The target is a STAS domain-containing protein from Mycobacteriaceae.

Target sequence: MTFRRPRTRRRHRDRARFVCRVEHSTTIVAVRGDIDGSNAYDLLQEARGRTVIRHAPLILDLTAVTFLGADGLRTLLAISRRHASTAPPWIVVPGRAASRLLQIGDTARQIPTAESVHEALTILFWDDLVNG

Starting nanobody, numbered sequentially along the chain: QVQLVESGGGLVQPGGSLRLSCAASGFLLSDRVSSWVRQAPGEGFEWVSSIFEDGSTKDGDSAKGRFTTSRDDAKNTLYLQMSNLQPEDTGVYYCATLERVGGNLSGLSWGQGTQVTVSS

Co-folded model of the target and the binder:
């Protein structure tokens, strides 16, 4: 792309858009666009806002995310810390952009993943059966 | 590359016994939560039992008292010993594994299944 305008390197690019739905008692937050330092907190708020109201398992669907920066990774790690032992389970469907960042940045393997939303739902269903 | 290969299925009479095996490669079963799951013709999947990383097990209602899940870490193989089989146990039996990541389950892998048929 282009560019037309050098207005600034601070110009906020497309904001991420969040779409939330519920399937099988699981909250699915689908994210589209770029996640960087200007909106990474919004991702955290969406994840927490939905789980607090429902106290339900969470899928973060990042398959339509086009860029995930270091602040996005820190947000995913922060979610992982909150979901460790007492929160409902969660899982990320990373897509291409987020997969690359997770391969490099999640070296301690703290962020659970699935290859699709369907697989994520299956994993969470089995989690309930085996740990419930 | 992760692979799971089930074997040991076959035709057996009601009341009979059968031992299923699941050979794993590309990872250690002792690092994963492993499960047996079955599917009868025309039905959805039914969880049969699980064995955890530490070797402890949890059985589904259909398995209690009749089926025993175990794991041989030296052979990297999961077993399901089935006894007192009944026609409703007929189906394809699959092994499946999940790893633990940050306290949550991640990364589902599953085999192609082995057929068990209980019939006179």
């Amino acid at each position: 792309m282009t560019f037309r305008r050098p207005r600034t390197r601070r110009r906020h690019r497309d904001r991420a858009r969040f779409v939330c739905r519920v399937e099988h008692s699981t909250t699915i937050v689908a994210v589209r666009g770029d996640i960087d330092g200007s909106n990474a907190y919004d991702l955290l708020q969406e994840a927490r806002g939905r789980t607090v109201i429902r106290h339900a398992p969470l899928i973060l669907d990042l398959t339509a995310v086009t860029f995930l920066g270091a602040d996005g990774l820190r947000t995913l790690l922060a979610i992982s810390r909150r979901h460790a032992s007492t929160a409902p389970p969660w899982i990320v469907v990373p897509g291409r952009a987020a997969s690359r960042l997770l391969q490099i940045g999640d070296t301690a393997r703290q962020i659970p993943t699935a290859e699709s939303v369907h697989e994520a739902l299956t994993i969470l269903f089995w989690d309930d059966l085996v740990n419930g | 590359q992760v692979q799971l290969v089930e074997s040991g299925g076959g035709l057996v009479q009601p009341g009979g016994s059968l031992r299923l095996s699941c050979a794993a490669s590309g990872f250690l079963l002792s690092d994963r939560v492993s499960s047996w799951v079955r599917q009868a013709p025309g039905e959805g999947f039914e969880w049969v039992s699980s064995i955890f990383e530490d070797g402890s097990t949890k059985d589904g209602d259909s398995a209690k008292g009749r089926f025993t899940t175990s794991r041989d870490d030296a052979k990297n193989t999961l077993y399901l010993q089935m006894s007192n089989l009944q026609p409703e146990d007929t189906g394809v039996y699959y092994c499946a594994t999940l790893e633990r990541v940050g306290g949550n389950l991640s990364g589902l892998s599953w085999g192609q299944g082995t057929q068990v048929t209980v019939s006179s």

All structures and effects on binding described here are computed, not measured.

The first mutant has threonine in place of Asn104 and phenylalanine in place of Leu108, both in the binder's CDR3. Asn104 hydrogen-bonds to the backbone of target Trp90 and touches Pro112, while Leu108 lies against the target's helical Glu119, Thr122, Ile123 and Trp126. With both substitutions applied, predicted binding is greatly reduced, and the starting design remains the reference for comparison. No reliable complex emerges. The ring may be too bulky for the helix surface, but either change could be responsible.

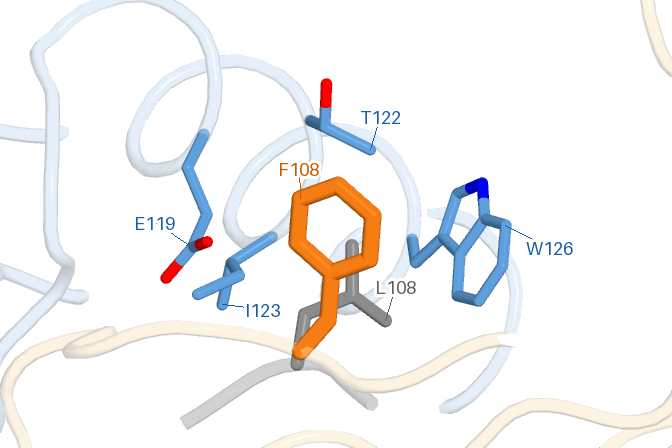
Phenylalanine in place of Leu108, overlaid on the reference pose near target Glu119, Thr122, Ile123 and Trp126, with the old side chain gray, the new one orange and target residues blue. Only one of the repeated predictions is pictured each time, with dashes for its possible hydrogen bonds; some don't hold up in repeat predictions, and the text doesn't count them.

Next come isoleucine in place of Val101 and tyrosine in place of Leu105, also in CDR3. Val101 rests on the target loop from Arg109 to Pro112, and Leu105 on target Asp127. The computed consequence is weaker binding, so the reference stands. Both new side chains keep those partners, but binder framework residue Trp110 loses target Trp126. The added bulk may shift the binder a little.

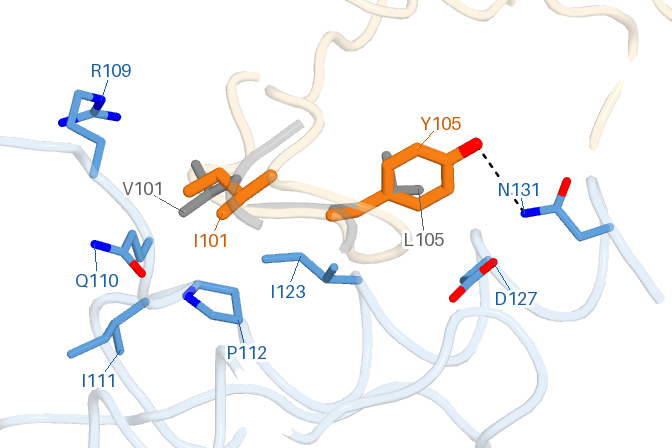
Isoleucine in place of Val101 and tyrosine in place of Leu105, with target Arg109 to Pro112 and Asp127.

In CDR2, a mutant carries threonine in place of Ser50 and glycine in place of Lys58. Ser50 grazes target Val130, whereas Lys58 leans on it and hydrogen-bonds to the target backbone at Leu129, Val130 and Gly132. In silico, the pair should lower affinity sharply, and it is dropped. Thr50 meets Val130 more fully, but Gly58 makes no lasting contact, and binder Val101 loses target Arg109. Removing the lysine's hydrogen bonds is probably the main cost.

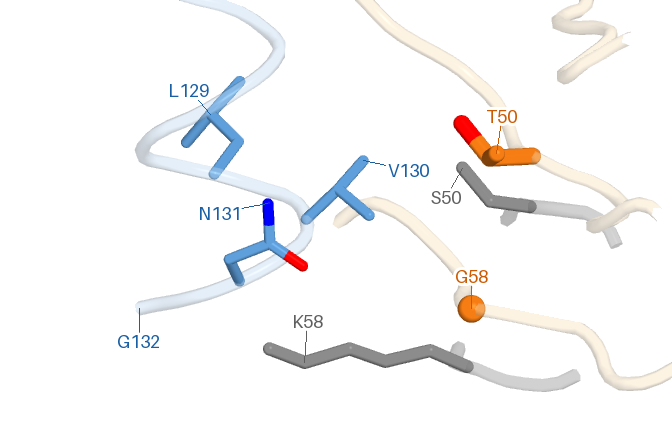
Glycine in place of Lys58 and threonine in place of Ser50, with target Leu129 to Gly132.

Serine in place of Ala96 alters a CDR3 residue that touches target Trp126. This mutant's predicted affinity is about that of the reference, which is retained. Serine only brushes the indole ring, and binder Leu108 loses target Thr122, so these contacts seem to tolerate some loosening.

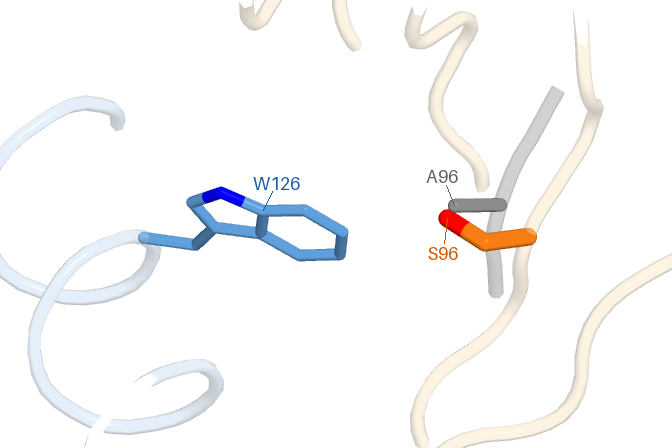
Serine in place of Ala96, beside target Trp126.

Another CDR3 mutant has tyrosine in place of both Glu99 and Leu108. Glu99 forms a salt bridge with target Arg109, and Leu108 covers the target helix around Ile123. With the two tyrosines present, modelled binding is much poorer, and neither is kept. The binder cannot be placed with confidence. Losing the charge pair may contribute, and a second setback with a ring at position 108 suggests limited room there.

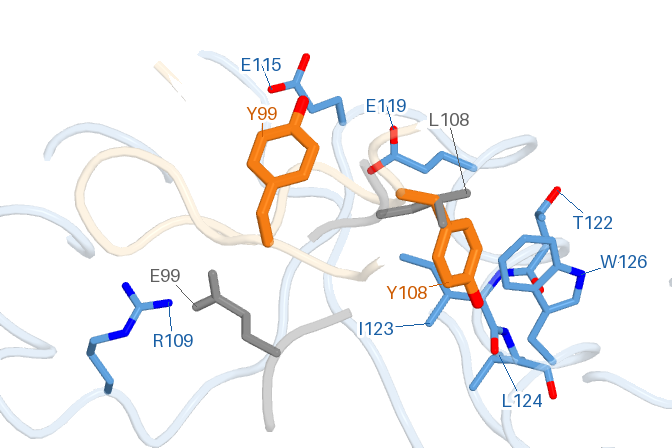
Tyrosines in place of Glu99 and Leu108, overlaid on the reference pose near target Arg109, Glu119, Thr122, Ile123 and Trp126.

Glutamine in place of Asn104 comes with phenylalanine in place of Leu105. In the reference, Asn104 touches target Trp90 and Pro112, and Leu105 touches target Asp127. Here predicted binding improves, and this mutant becomes the reference. Gln104 preserves the backbone hydrogen bond to Trp90 while lying against target Pro89, Trp90 and Pro112. Phe105 spans target Asp127 and Val130. The longer amide and the broad ring plausibly bury more surface, though their contributions cannot be separated.

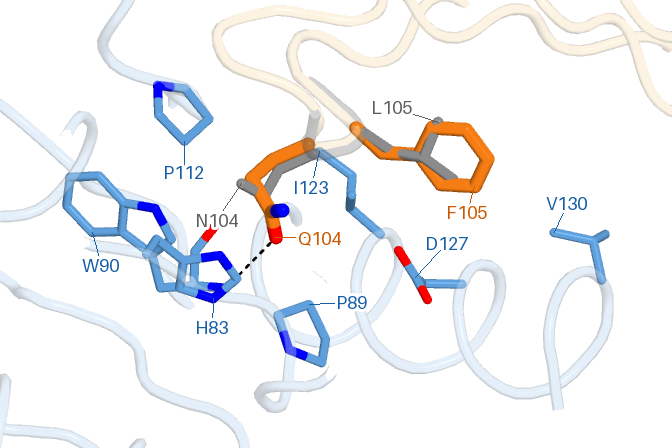
Glutamine in place of Asn104 and phenylalanine in place of Leu105, with target Pro89, Trp90, Pro112, Asp127 and Val130.

Threonine in place of Leu28 changes a CDR1 residue with no persistent target contact. By calculation, it should leave affinity essentially unaltered, and it is not carried forward. Threonine finds no partner either, as befits a position away from the interface.

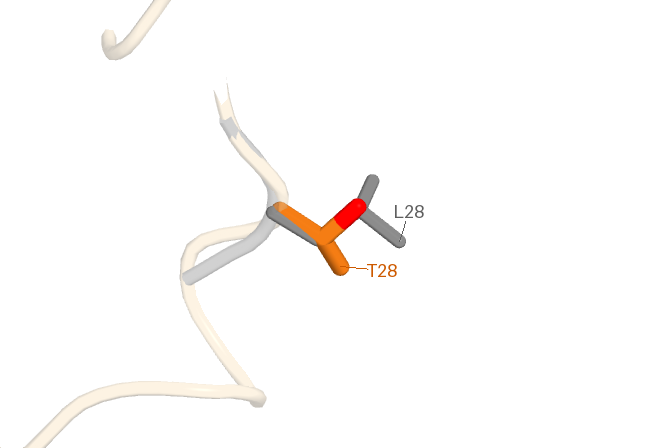
Threonine in place of Leu28, with no target residue near enough to draw.

Valine in place of Leu98 shortens a CDR3 side chain that sits against target Ile123 and Trp126. The mutant's computed affinity is higher than that of the reference, which it replaces. Val98 makes only glancing contact with Ile123, so the contacts do not explain the gain. A smaller, beta-branched residue might help the loop settle.

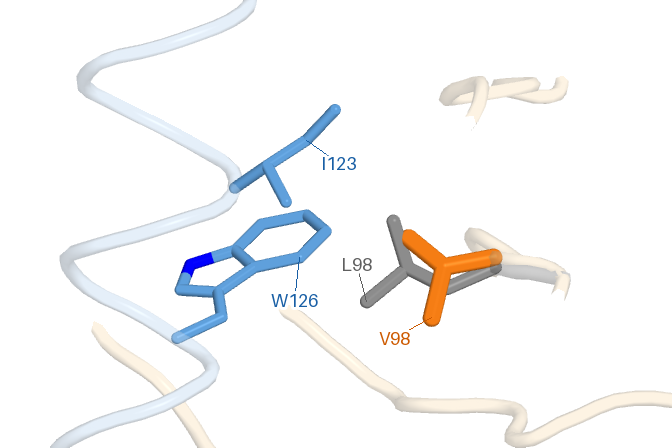
Valine in place of Leu98, with target Ile123 and Trp126.

The next mutant has aspartate in place of Ser50 and glutamate in place of Phe105. Ser50 skims target Val130, and Phe105 covers target Asp127 and Val130. With these substitutions applied, predicted binding falls steeply, and the reference is unchanged. No dependable binding geometry is found. Carboxylates would likely be costly to bury beside Val130, and Glu105 may also repel Asp127.

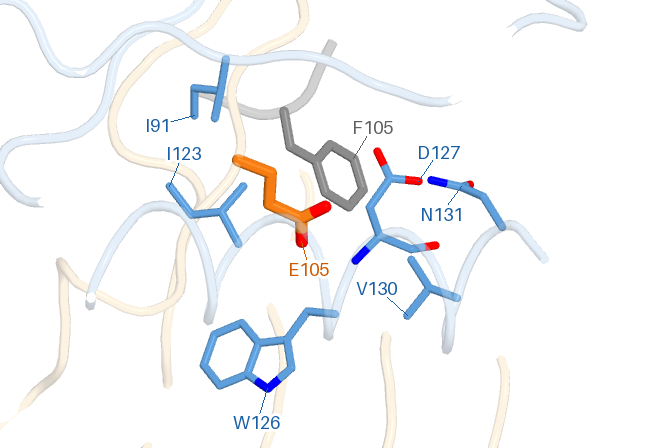
Glutamate in place of Phe105, overlaid on the reference pose near target Trp126, Asp127 and Val130.

Lysine in place of Ser106 replaces a CDR3 residue that touches target Pro112 and hydrogen-bonds to the backbone of target Thr113. The predicted result is far worse binding, so serine stays. The model yields no trustworthy complex. A long, charged side chain probably cannot fit where the small serine approaches the target backbone.

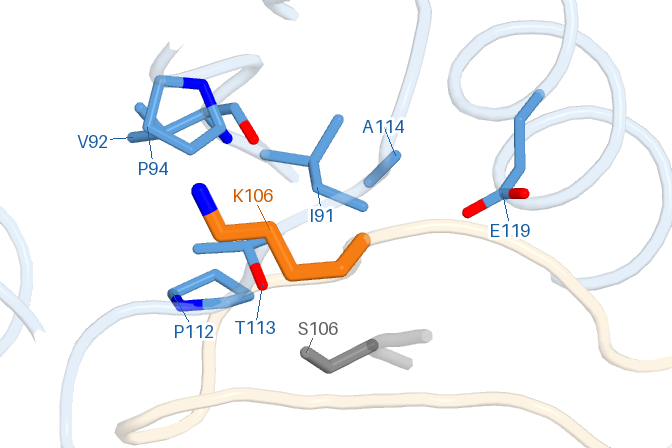
Lysine in place of Ser106, overlaid on the reference pose near target Pro112, Thr113 and Glu119.

Aspartate in place of Glu99 is paired with methionine in place of Phe105. The original residues engage target Arg109 and target Asp127 and Val130, respectively. In silico, these substitutions should lower affinity, and they are set aside. Asp99 maintains the salt bridge, while Met105 keeps Asp127 but loses Val130. The lost nonpolar contact is a plausible cause, although the shorter acid may also pair less comfortably.

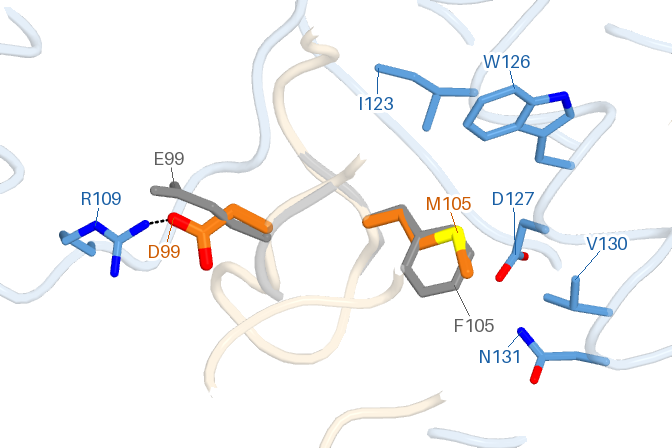
Aspartate in place of Glu99 and methionine in place of Phe105, with target Arg109, Asp127 and Val130.

Glycine in place of Ser35 in CDR1 accompanies isoleucine in place of Thr57 in CDR2. Neither original residue holds a stable contact with the target. Predicted affinity is higher, and this mutant becomes the reference. Gly35 just reaches target Trp126, and Ile57 has no regular partner. Binder framework residue Trp47, however, gives up target Val130 and gains Thr122, Phe125 and Trp126. Removing the serine side chain may let the helix nestle differently against the framework, but an indirect effect of Ile57 cannot be excluded.

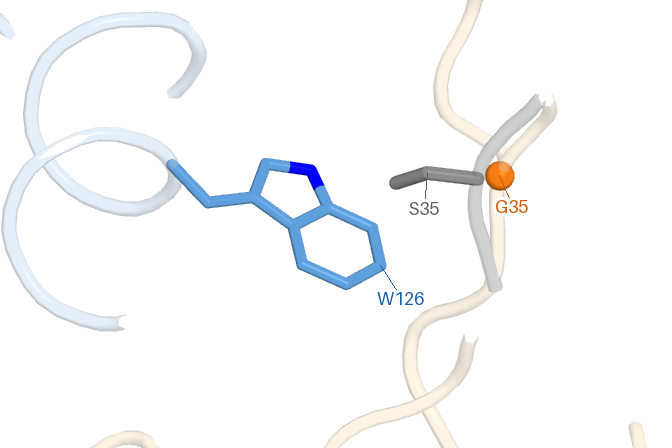
Glycine in place of Ser35, beside target Trp126.

Isoleucine in place of Val33 in CDR1 and valine in place of Thr97 in CDR3 alter two residues at the fringe of target Trp126. With both applied, modelled binding is reduced, and the reference stands. The new residues touch the indole just as lightly, leaving the loss unexplained by contacts.

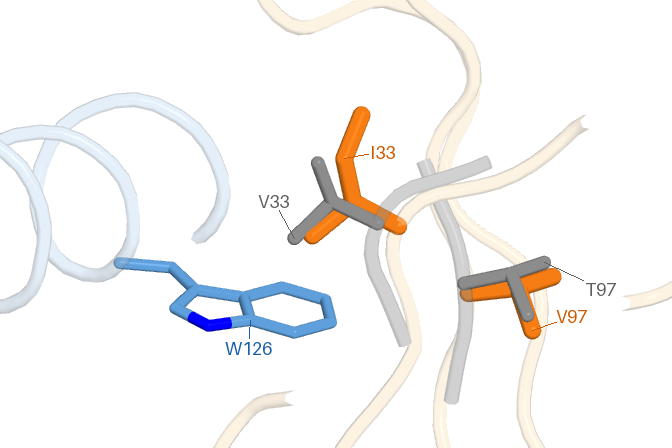
Isoleucine in place of Val33 and valine in place of Thr97, with target Trp126.

Tyrosine in place of Val101 puts a ring where valine meets target Arg109, Gln110, Ile111 and Pro112. Computed binding worsens greatly, and valine is retained. Tyr101 loses Gln110, and binder Gln104 no longer lies against target Trp90, although binder Val33 and Ser50 gain contact with target Trp126. The large ring seems to push CDR3 out of its fit against the target loops.

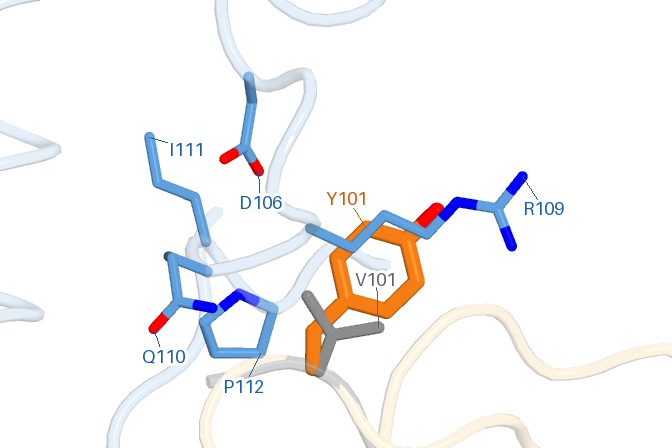
Tyrosine in place of Val101, with target Asp106 and Arg109 to Pro112.

Another mutant has leucine in place of both Ala96 and Val101, which touch target Trp126 and the target's Arg109 to Pro112 loop, respectively. By calculation, affinity should drop markedly, and the mutant is discarded. Leu96 still meets Trp126, but Leu101 keeps only Arg109. Binder Gln104 loses its packing against target Trp90 and Pro112, and binder Trp47 loses target Phe125. Either enlarged side chain could be wedging the surfaces apart.

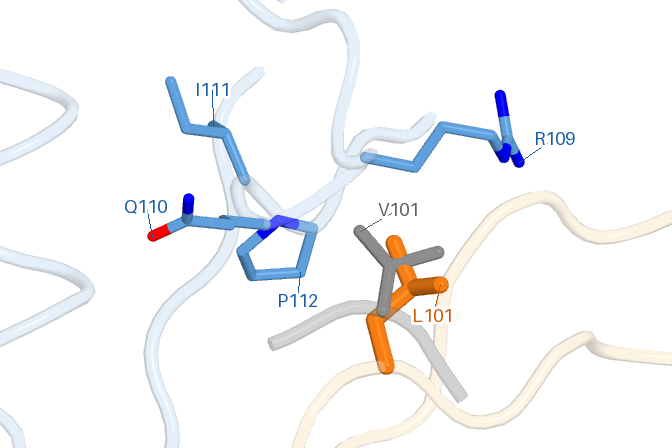
Leucine in place of Val101, with target Arg109 to Pro112.

Leucine in place of Val101 also appears with leucine in place of Phe105. Val101 spans that same target loop, and Phe105 in the current reference covers target Trp126, Asp127 and Val130. Predicted affinity is far below that of the reference, which is kept. Leu101 reaches only target Arg109 and Gln110, and Leu105 loses Val130. The binder backbone gains hydrogen bonds to target Asp127 and Asn131, but binder Lys58 lets go of Val130 and binder Gln104 loses its packing against target Trp90. Leucine again seems a poor match for the loop, though the missing ring may share the blame.

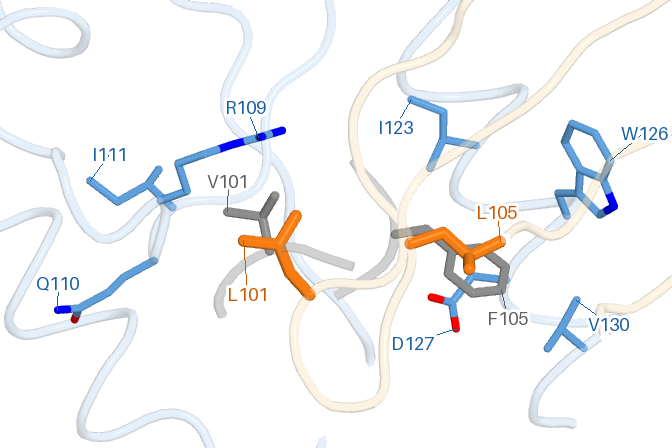
Leucines in place of Val101 and Phe105, with target Arg109, Gln110, Trp126, Asp127 and Val130.

The best design overall combines Gly35, Ile57, Val98, Gln104 and Phe105. It is predicted to bind far better than the starting nanobody, through a confidently modelled interface.

Final sequence: QVQLVESGGGLVQPGGSLRLSCAASGFLLSDRVSGWVRQAPGEGFEWVSSIFEDGSIKDGDSAKGRFTTSRDDAKNTLYLQMSNLQPEDTGVYYCATVERVGGQFSGLSWGQGTQVTVSS

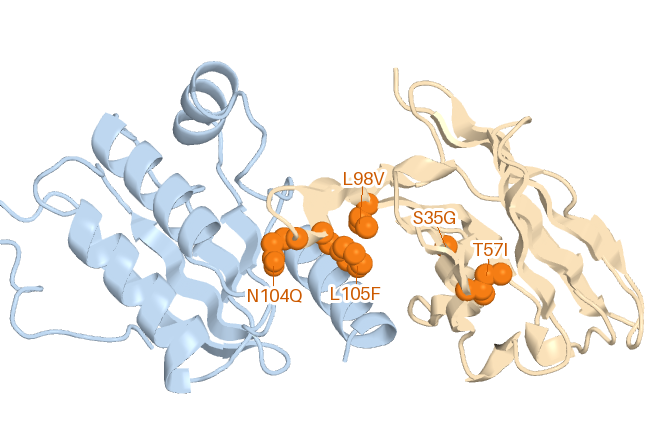
The whole final complex, with the target pale blue, the binder pale orange and side chains that differ from the start as orange spheres.

The predictions favor a binder that grips two neighboring surfaces. The first is the target helix around Trp126 and Val130, which suits mostly nonpolar partners: binder Trp47, Phe52 and Phe105 as rings, Ala96 and Val98 as compact side chains, and Leu108 along the helix face. In the final model, binder Ser50 hydrogen-bonds to Trp126 and binder Lys58 to the backbone of Val130. Glycine at binder position 35, tested only together with isoleucine at 57, accompanies broader contact by Trp47.

The second surface, formed by the target's loops, favors close fit and well-placed polar groups. Binder Glu99 pairs with target Arg109, and binder Val101 fits the stretch from there to Pro112. Binder Gln104 hydrogen-bonds to target His83 and the Trp90 backbone, while the binder's small Ser106 and Gly107 bond to the backbone of target Thr113.

The clearest things to avoid in the binder are tyrosine at 101 and lysine at 106, each tested alone. With less certainty, because the substitutions came in pairs, the predictions also disfavor leucine or isoleucine at 101, rings at 108, acids at 50 and 105, and the loss of Lys58 or Phe105.